The target is a glutaredoxin-like protein from Actinomycetes.

Target sequence: MTDDQDGVVVYWRPMCTFCMKLLTQLRFTDLPYRKVNIWRDPEAAAFVRSVADGNETVPTVTVAGHAMVNPSRKELLAAVREHAPHLLV

Starting nanobody binder, numbered sequentially along its chain: EVQLVESGGGLVQAGGSLRLSCAASGFTSSIAINDWYRQAPGKQRVVVASIDIFGDTLYSNSVKGRFTISRDNAKNTVYLQMNSLKPEDTAVYYCAATVGLEYYREPTYWGQGTQVTVSS

All structures and binding effects described here are computed predictions, not laboratory measurements.

## Mutant 1

In CDR3, binder Y104 rests against target L23 and makes a backbone hydrogen bond to R27. What does Y104->D do?

Prediction: It is expected to greatly enhance affinity, and this mutant becomes the current lead. D104 keeps the backbone bond and adds a salt bridge to target K35, while binder Y103 gains contacts with target W12, M15 and M20. Charge pairing and a better-seated neighbor probably both help.

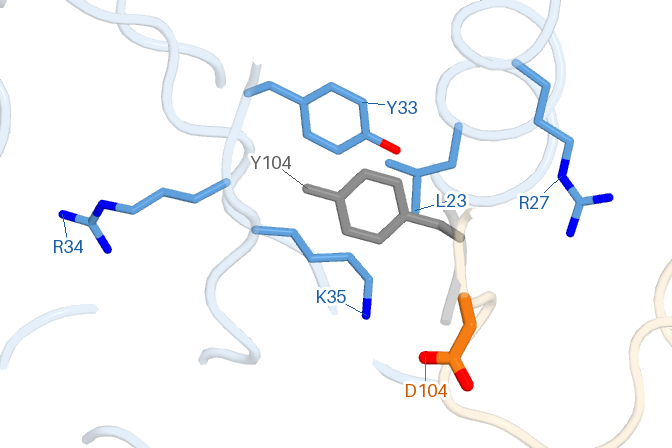
Y104->D near target L23, R27 and K35, with the old side chain gray, the new one orange and target residues blue. Each close-up shows one of several predicted models, with close polar atoms joined by dashes; the text follows the consensus of the predictions, so the two can differ.

## Mutant 2

Binder L58, in CDR2, lies against target helix residues T24, Q25 and F28. How does L58->Q fare?

Prediction: The mutation is predicted to stabilize the complex and is carried forward. Glutamine is more polar but touches the same residues, so the contacts do not explain the gain.

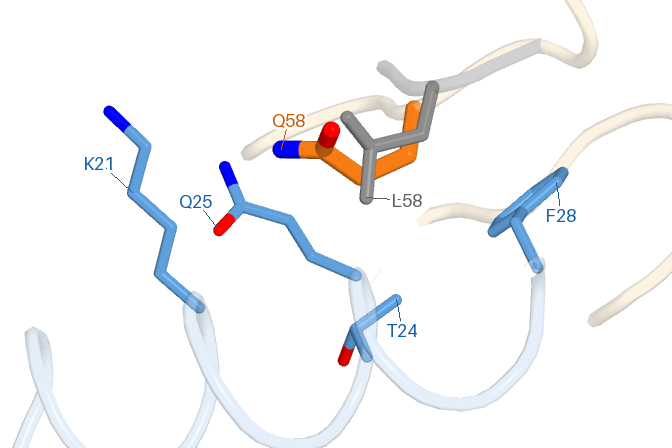
L58->Q beside target K21, T24, Q25 and F28.

## Mutant 3

Binder Q58 touches target T24, Q25 and F28. In CDR3, R105 hydrogen-bonds to the backbone of target L26, T29 and L31, bonds to R27 through its own backbone, and leans on Y33. What follows from Q58->F with R105->T?

Prediction: The pair is expected to reduce affinity. F58 adds contact with target K21, while T105 retains only R27 and Y33. Threonine is probably too short to reach the backbone carbonyls that arginine engages.

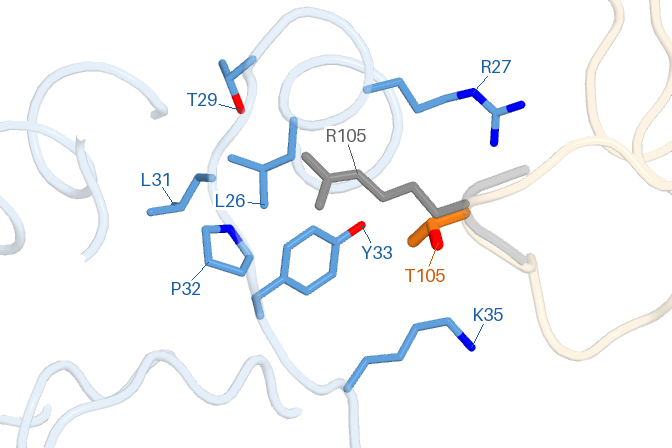
R105->T with target L26, R27, T29, L31 and Y33.

## Mutant 4

Binder G100, in CDR3, has no lasting contact with the target, while Q58 sits on the target helix. What if Q58->F accompanies G100->L?

Prediction: Together they are predicted to strongly destabilize the complex. F58 keeps the same partners and L100 reaches target M15, but binder F54 leaves target M20 and binder L101 leaves target P14. Losing glycine's flexibility may distort CDR3.

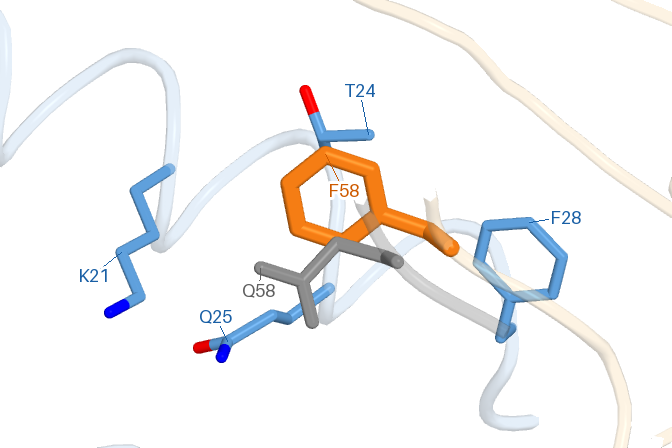
Q58->F beside target K21, T24, Q25 and F28.

## Mutant 5

Binder T98, in CDR3, hydrogen-bonds to target R27. What is the effect of T98->D?

Prediction: This mutation is expected to reduce affinity. D98 forms a salt bridge with target R27, and binder D52 and D56 pair with target K21. However, binder I33 loses target R27, and binder I53 and F54 lose target M20. The lost packing may outweigh the new charge pairs.

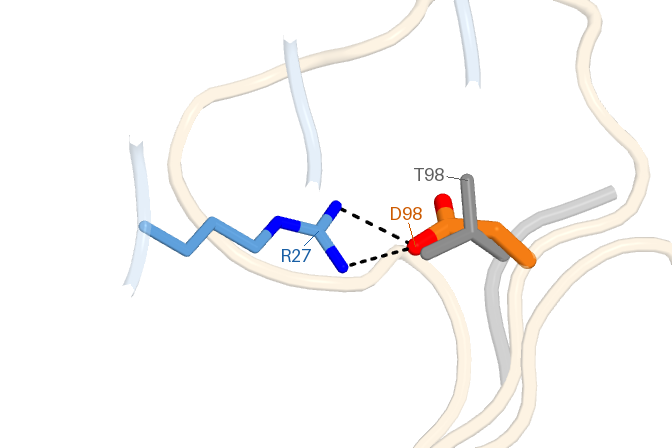
T98->D near target R27, with the old binder overlaid on the new pose.

## Mutant 6

Binder Q58 contacts target T24, Q25 and F28, and binder T98 bonds to target R27. How do Q58->F and T98->D behave together?

Prediction: The combination is predicted to destabilize the complex. F58 adds target K21, and binder D98 and P107 engage target R27, which again loses binder I33. The resemblance to mutant 5 suggests that the aspartate is responsible.

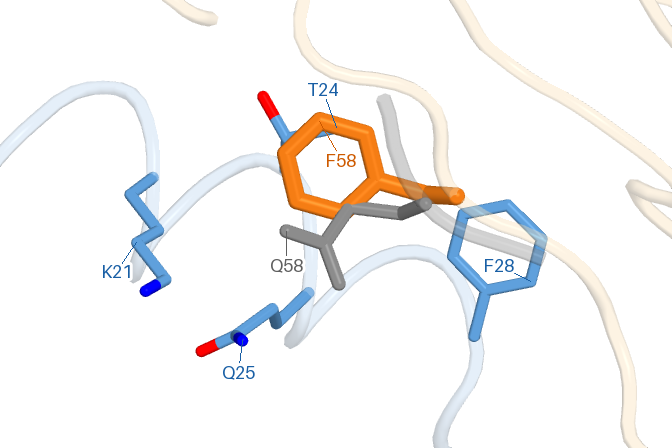
Q58->F with target K21, T24, Q25 and F28.

## Mutant 7

With binder Q58 still against target T24, Q25 and F28, what does Q58->F do alone?

Prediction: Affinity is expected to stay about the same, and the current lead keeps Q58. The ring adds target K21, while binder I33 replaces I53 against target M20. Since phenylalanine is tolerated, the losses in mutants 3, 4 and 6 probably stem from R105->T, G100->L and T98->D.

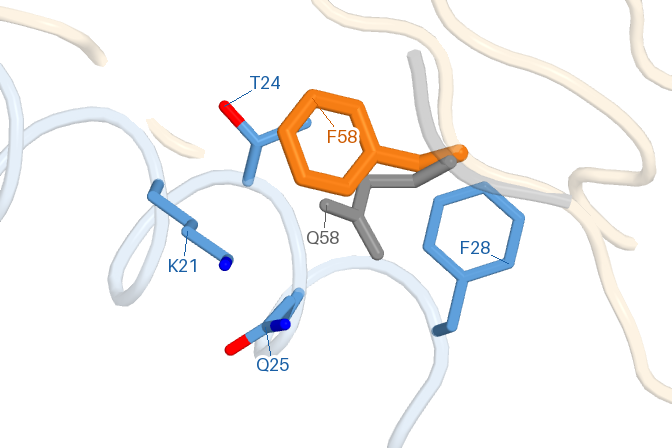
Q58->F alongside target K21, T24, Q25 and F28.

## Mutant 8

Binder Q58 lies on the target helix, and binder R105 bonds to the backbone of target L26, T29 and L31. What comes of Q58->H with R105->F?

Prediction: These mutations are expected to sharply reduce affinity. H58 keeps the same partners, but F105 moves to target M20, L23, R27 and K35, and binder E102 loses its bonds to target K35 and R40. A phenyl ring cannot donate arginine's hydrogen bonds, which may account for the loss.

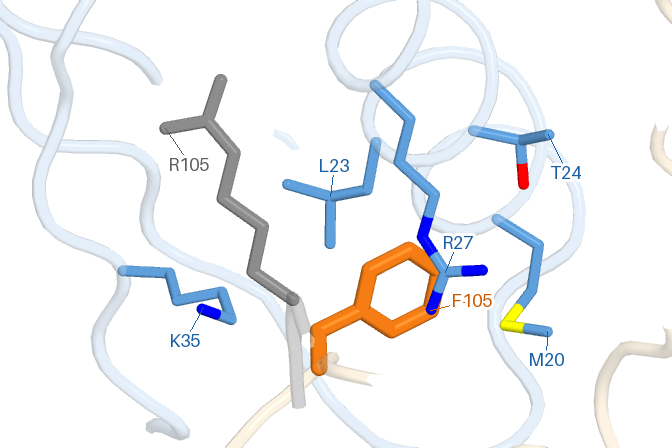
R105->F near target M20, L23, R27 and K35, with the old binder overlaid on the new pose.

## Mutant 9

Binder I33, in CDR1, touches target R27, while Y103 in CDR3 nestles against target W12, M20 and L23. What happens with I33->D and Y103->M?

Prediction: The pair is predicted to greatly destabilize the complex. The binder shifts, and D33 trades target R27 for M20 and a hydrogen bond to T24. M103 loses target L23 but gains a backbone bond to K35. Poorer hydrophobic packing at either position could be the cause.

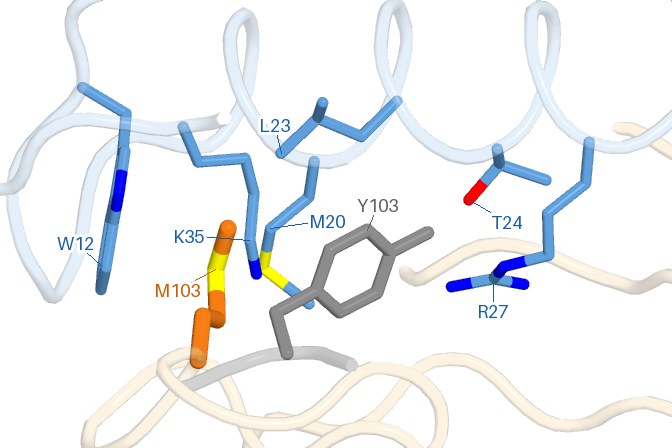
Y103->M with target W12, M20, L23 and K35.

## Mutant 10

Binder A32, in CDR1, only grazes target M20, while binder R105 holds the backbone of target L26, T29 and L31. How does A32->V with R105->Y fare?

Prediction: It is expected to reduce affinity. V32 settles against target M20, and Y105 relocates to W12, C19, M20 and L23, bonding to the backbone of R13, M15 and C16. These new contacts apparently do not make up for the arginine's original ones, though the valine's effect is not isolated.

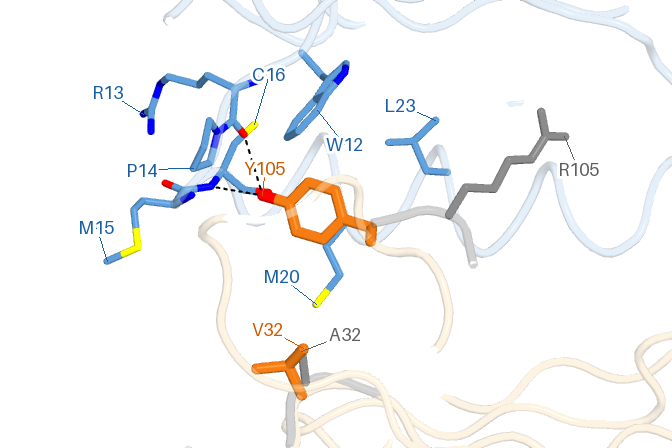
R105->Y and A32->V near target W12, R13, M15, C16, M20 and L23, with the old binder overlaid on the new pose.

## Mutant 11

Binder Y59, in CDR2, brushes target F28, and binder R105 bonds to the target backbone and touches Y33. What do Y59->H and R105->G do?

Prediction: They are predicted to destabilize the complex. H59 remains peripheral, and G105 makes only faint contact with target L23, R27 and K35. Removal of the arginine's hydrogen bonds is a plausible cause.

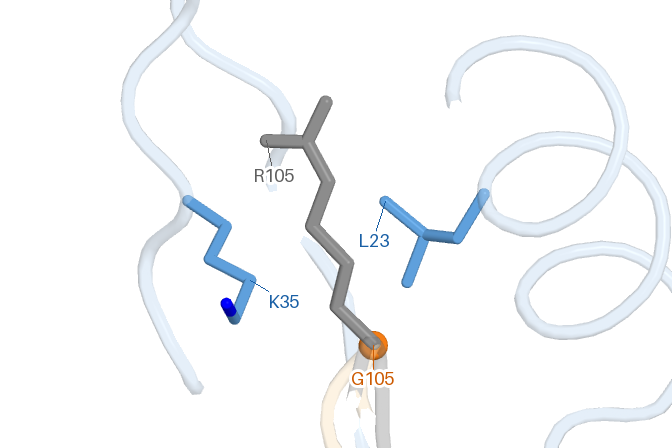
R105->G near target L23 and K35, with the old binder overlaid on the new pose.

## Mutant 12

Binder F54, in CDR2, lies against target T17 and M20, and L101 in CDR3 touches target P14. What results from F54->E with L101->V?

Prediction: The pair is expected to enhance affinity, and this mutant becomes the current lead. Binder E54 and D52 form salt bridges with target K21, while V101 touches target P14 and M15. Binder I33 and V47 also gain packing, although E102 loses its bridge to target R40. Better charge matching and a closer loop fit may both contribute, but neither mutation is tested alone.

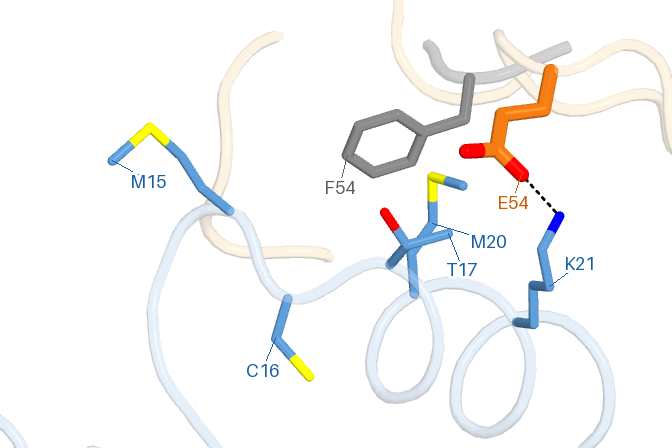
F54->E with target T17, M20 and K21.

## Mutant 13

Binder E102, in CDR3, touches target W12 and makes a backbone bond to K35, while binder R105 bonds to target L26, R27, T29 and L31. What about E102->D with R105->I?

Prediction: This combination is predicted to severely destabilize the complex. D102 only skims target W12, P14 and N37, and I105 scarcely reaches K35. Both side chains are shorter, and together they probably loosen CDR3's hold even though position 102 keeps its charge.

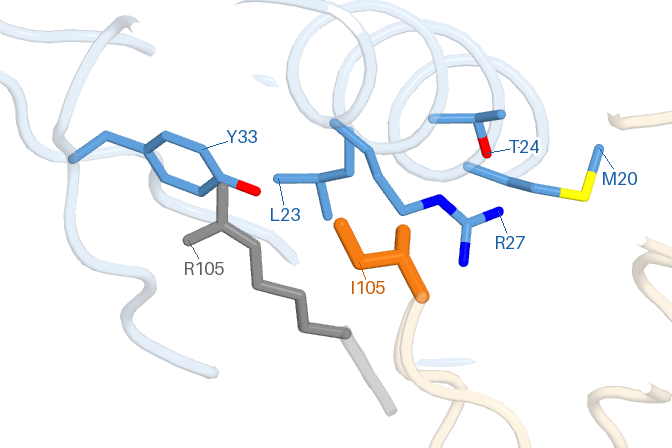
R105->I near target M20, L23, R27 and Y33, with the old binder overlaid on the new pose.

## Mutant 14

Binder R105 reaches the backbone of target L26, T29 and L31 and rests on Y33. What does R105->L do by itself?

Prediction: It is expected to greatly reduce affinity. L105 keeps the backbone bond to target R27 but turns to W12 and L23, while binder I33 and I53 lose packing. This single mutation isolates the arginine's importance, which likely lies in hydrogen bonds that leucine cannot supply.

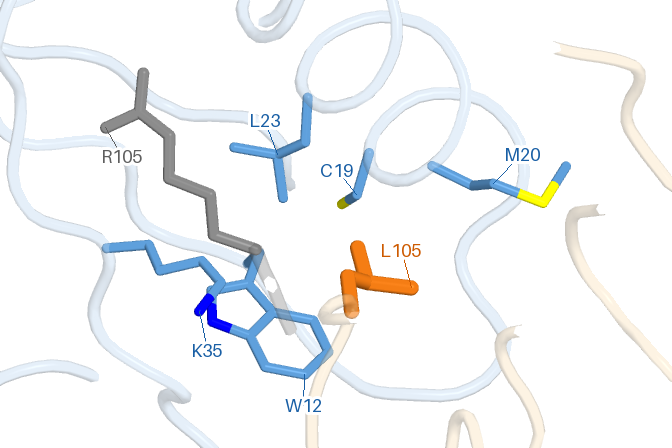
R105->L near target W12, M20, L23 and K35, with the old binder overlaid on the new pose.

## Mutant 15

Binder Y103 sits against target W12, M20 and L23, and binder D104 pairs with target K35. How do Y103->S and D104->Y affect binding?

Prediction: They are predicted to strongly destabilize the complex. S103 hydrogen-bonds to target K35 and Y104 covers M20 and L23, but the salt bridge disappears and binder E102 loses target W12 and K35. Undoing mutant 1 probably costs affinity, and removing the ring at 103 may add to that.

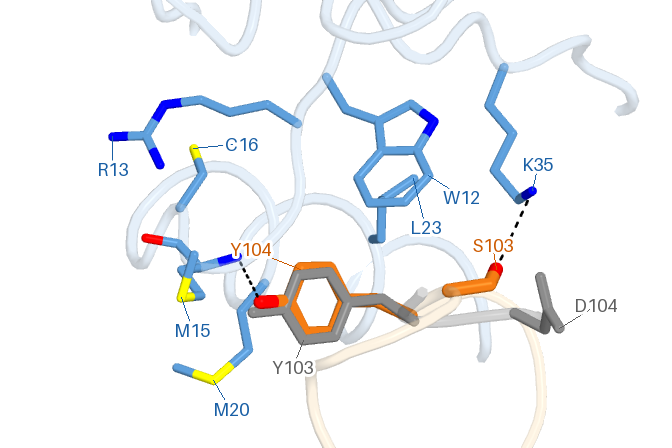
D104->Y and Y103->S with target W12, M20, L23 and K35.

## Mutant 16

Binder Y59 lightly touches target F28, and P107 in CDR3 just reaches target R27. What is the effect of Y59->S with P107->S?

Prediction: The pair is expected to sharply reduce affinity. No reliable bound arrangement emerges, so contacts cannot explain the result. One tentative possibility is that the original residues support the binder's loop shapes.

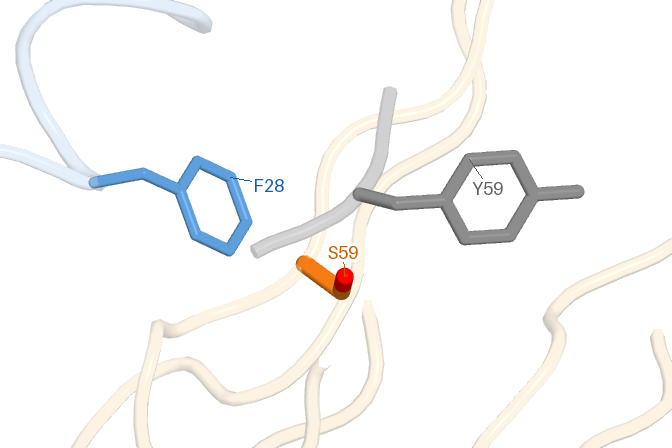
Y59->S with target F28.

## Mutant 17

In the current lead, binder Q58 still meets target T24, Q25 and F28. What does Q58->Y do?

Prediction: The complex is predicted to be about equally stable, so Q58 stays. Tyrosine touches the same residues, suggesting that this site has room for a ring but gains little from it.

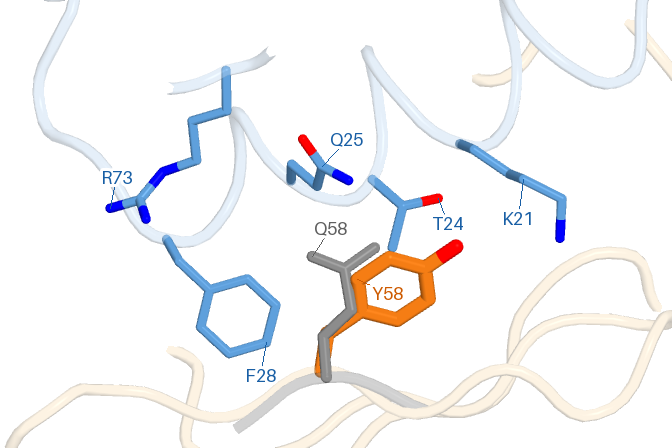
Q58->Y near target T24, Q25, F28 and R73.

## Mutant 18

What happens when binder Q58, against target T24, Q25 and F28, returns to its starting identity through Q58->L?

Prediction: Expected affinity is essentially unchanged, and the current lead stands. Leucine has the same partners as glutamine. The advantage seen in mutant 2 may therefore depend on the surrounding sequence or reflect variation between predictions.

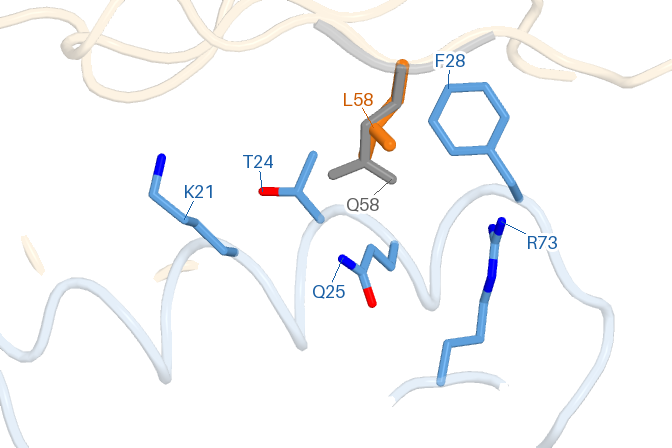
Q58->L near target T24, Q25, F28 and R73.

## Mutant 19

Binder E102 contacts target W12 and K35, and binder R105 engages target L26, R27, T29, L31 and Y33. How do E102->Q and R105->K fare?

Prediction: These mutations are predicted to destabilize the complex. Q102 preserves its contacts, whereas K105 keeps target R27, L31 and Y33 but loses L26 and T29. Positive charge alone seems insufficient to replace arginine's branched hydrogen-bonding group, although neutralizing position 102 could also matter.

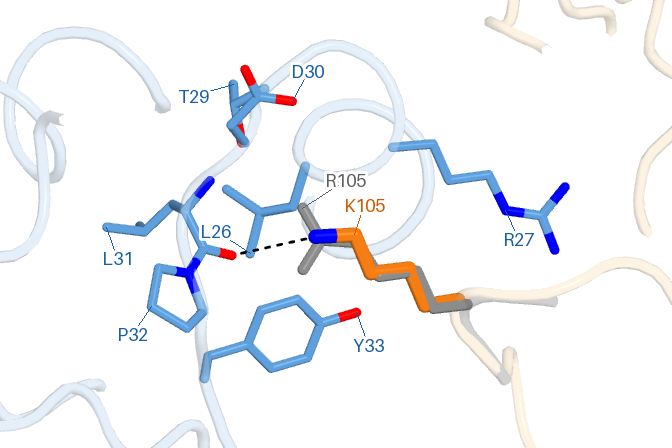
R105->K with target L26, R27, T29, L31 and Y33.

## What the predictions favor

The best design is mutant 12, which carries F54->E, L58->Q, L101->V and Y104->D. Together these are expected to greatly enhance affinity over the starting nanobody, and the interface is modelled with confidence.

Final binder sequence: EVQLVESGGGLVQAGGSLRLSCAASGFTSSIAINDWYRQAPGKQRVVVASIDIEGDTQYSNSVKGRFTISRDNAKNTVYLQMNSLKPEDTAVYYCAATVGVEYDREPTYWGQGTQVTVSS

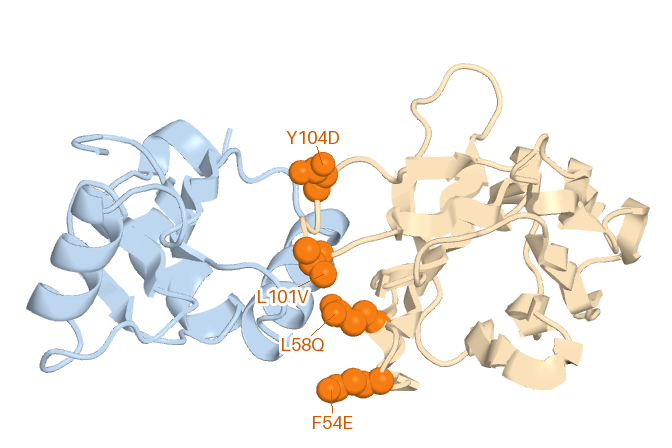
The final complex, with the target pale blue, the binder pale orange and side chains that differ from the start as orange spheres.

The predictions favor a CDR3 with aspartate at 104 to pair with target K35 and arginine at 105 to bond to the backbone of target L26, T29 and L31. Binder V101, E102 and aromatic Y103 cover the hydrophobic surface of target W12, P14, M15, M20 and L23, though their individual contributions are not isolated.

Along the target helix, the favored design offers acidic D52, E54 and D56 to target K21. It surrounds target R27 with acidic D35, neutral T98 and hydrophobic I33 and V47. Binder position 58, facing target F28, accepts glutamine, leucine, phenylalanine or tyrosine.

The predictions argue against replacing binder R105 or placing aspartate at 98. Paired mutations also suggest caution about adding bulk at G100, charging I33, shortening E102, removing the Y103 ring, or changing both Y59 and P107 to serine. A new salt bridge or hydrophobic contact is most promising when it leaves the existing hydrogen bonds and packing around target R27 intact.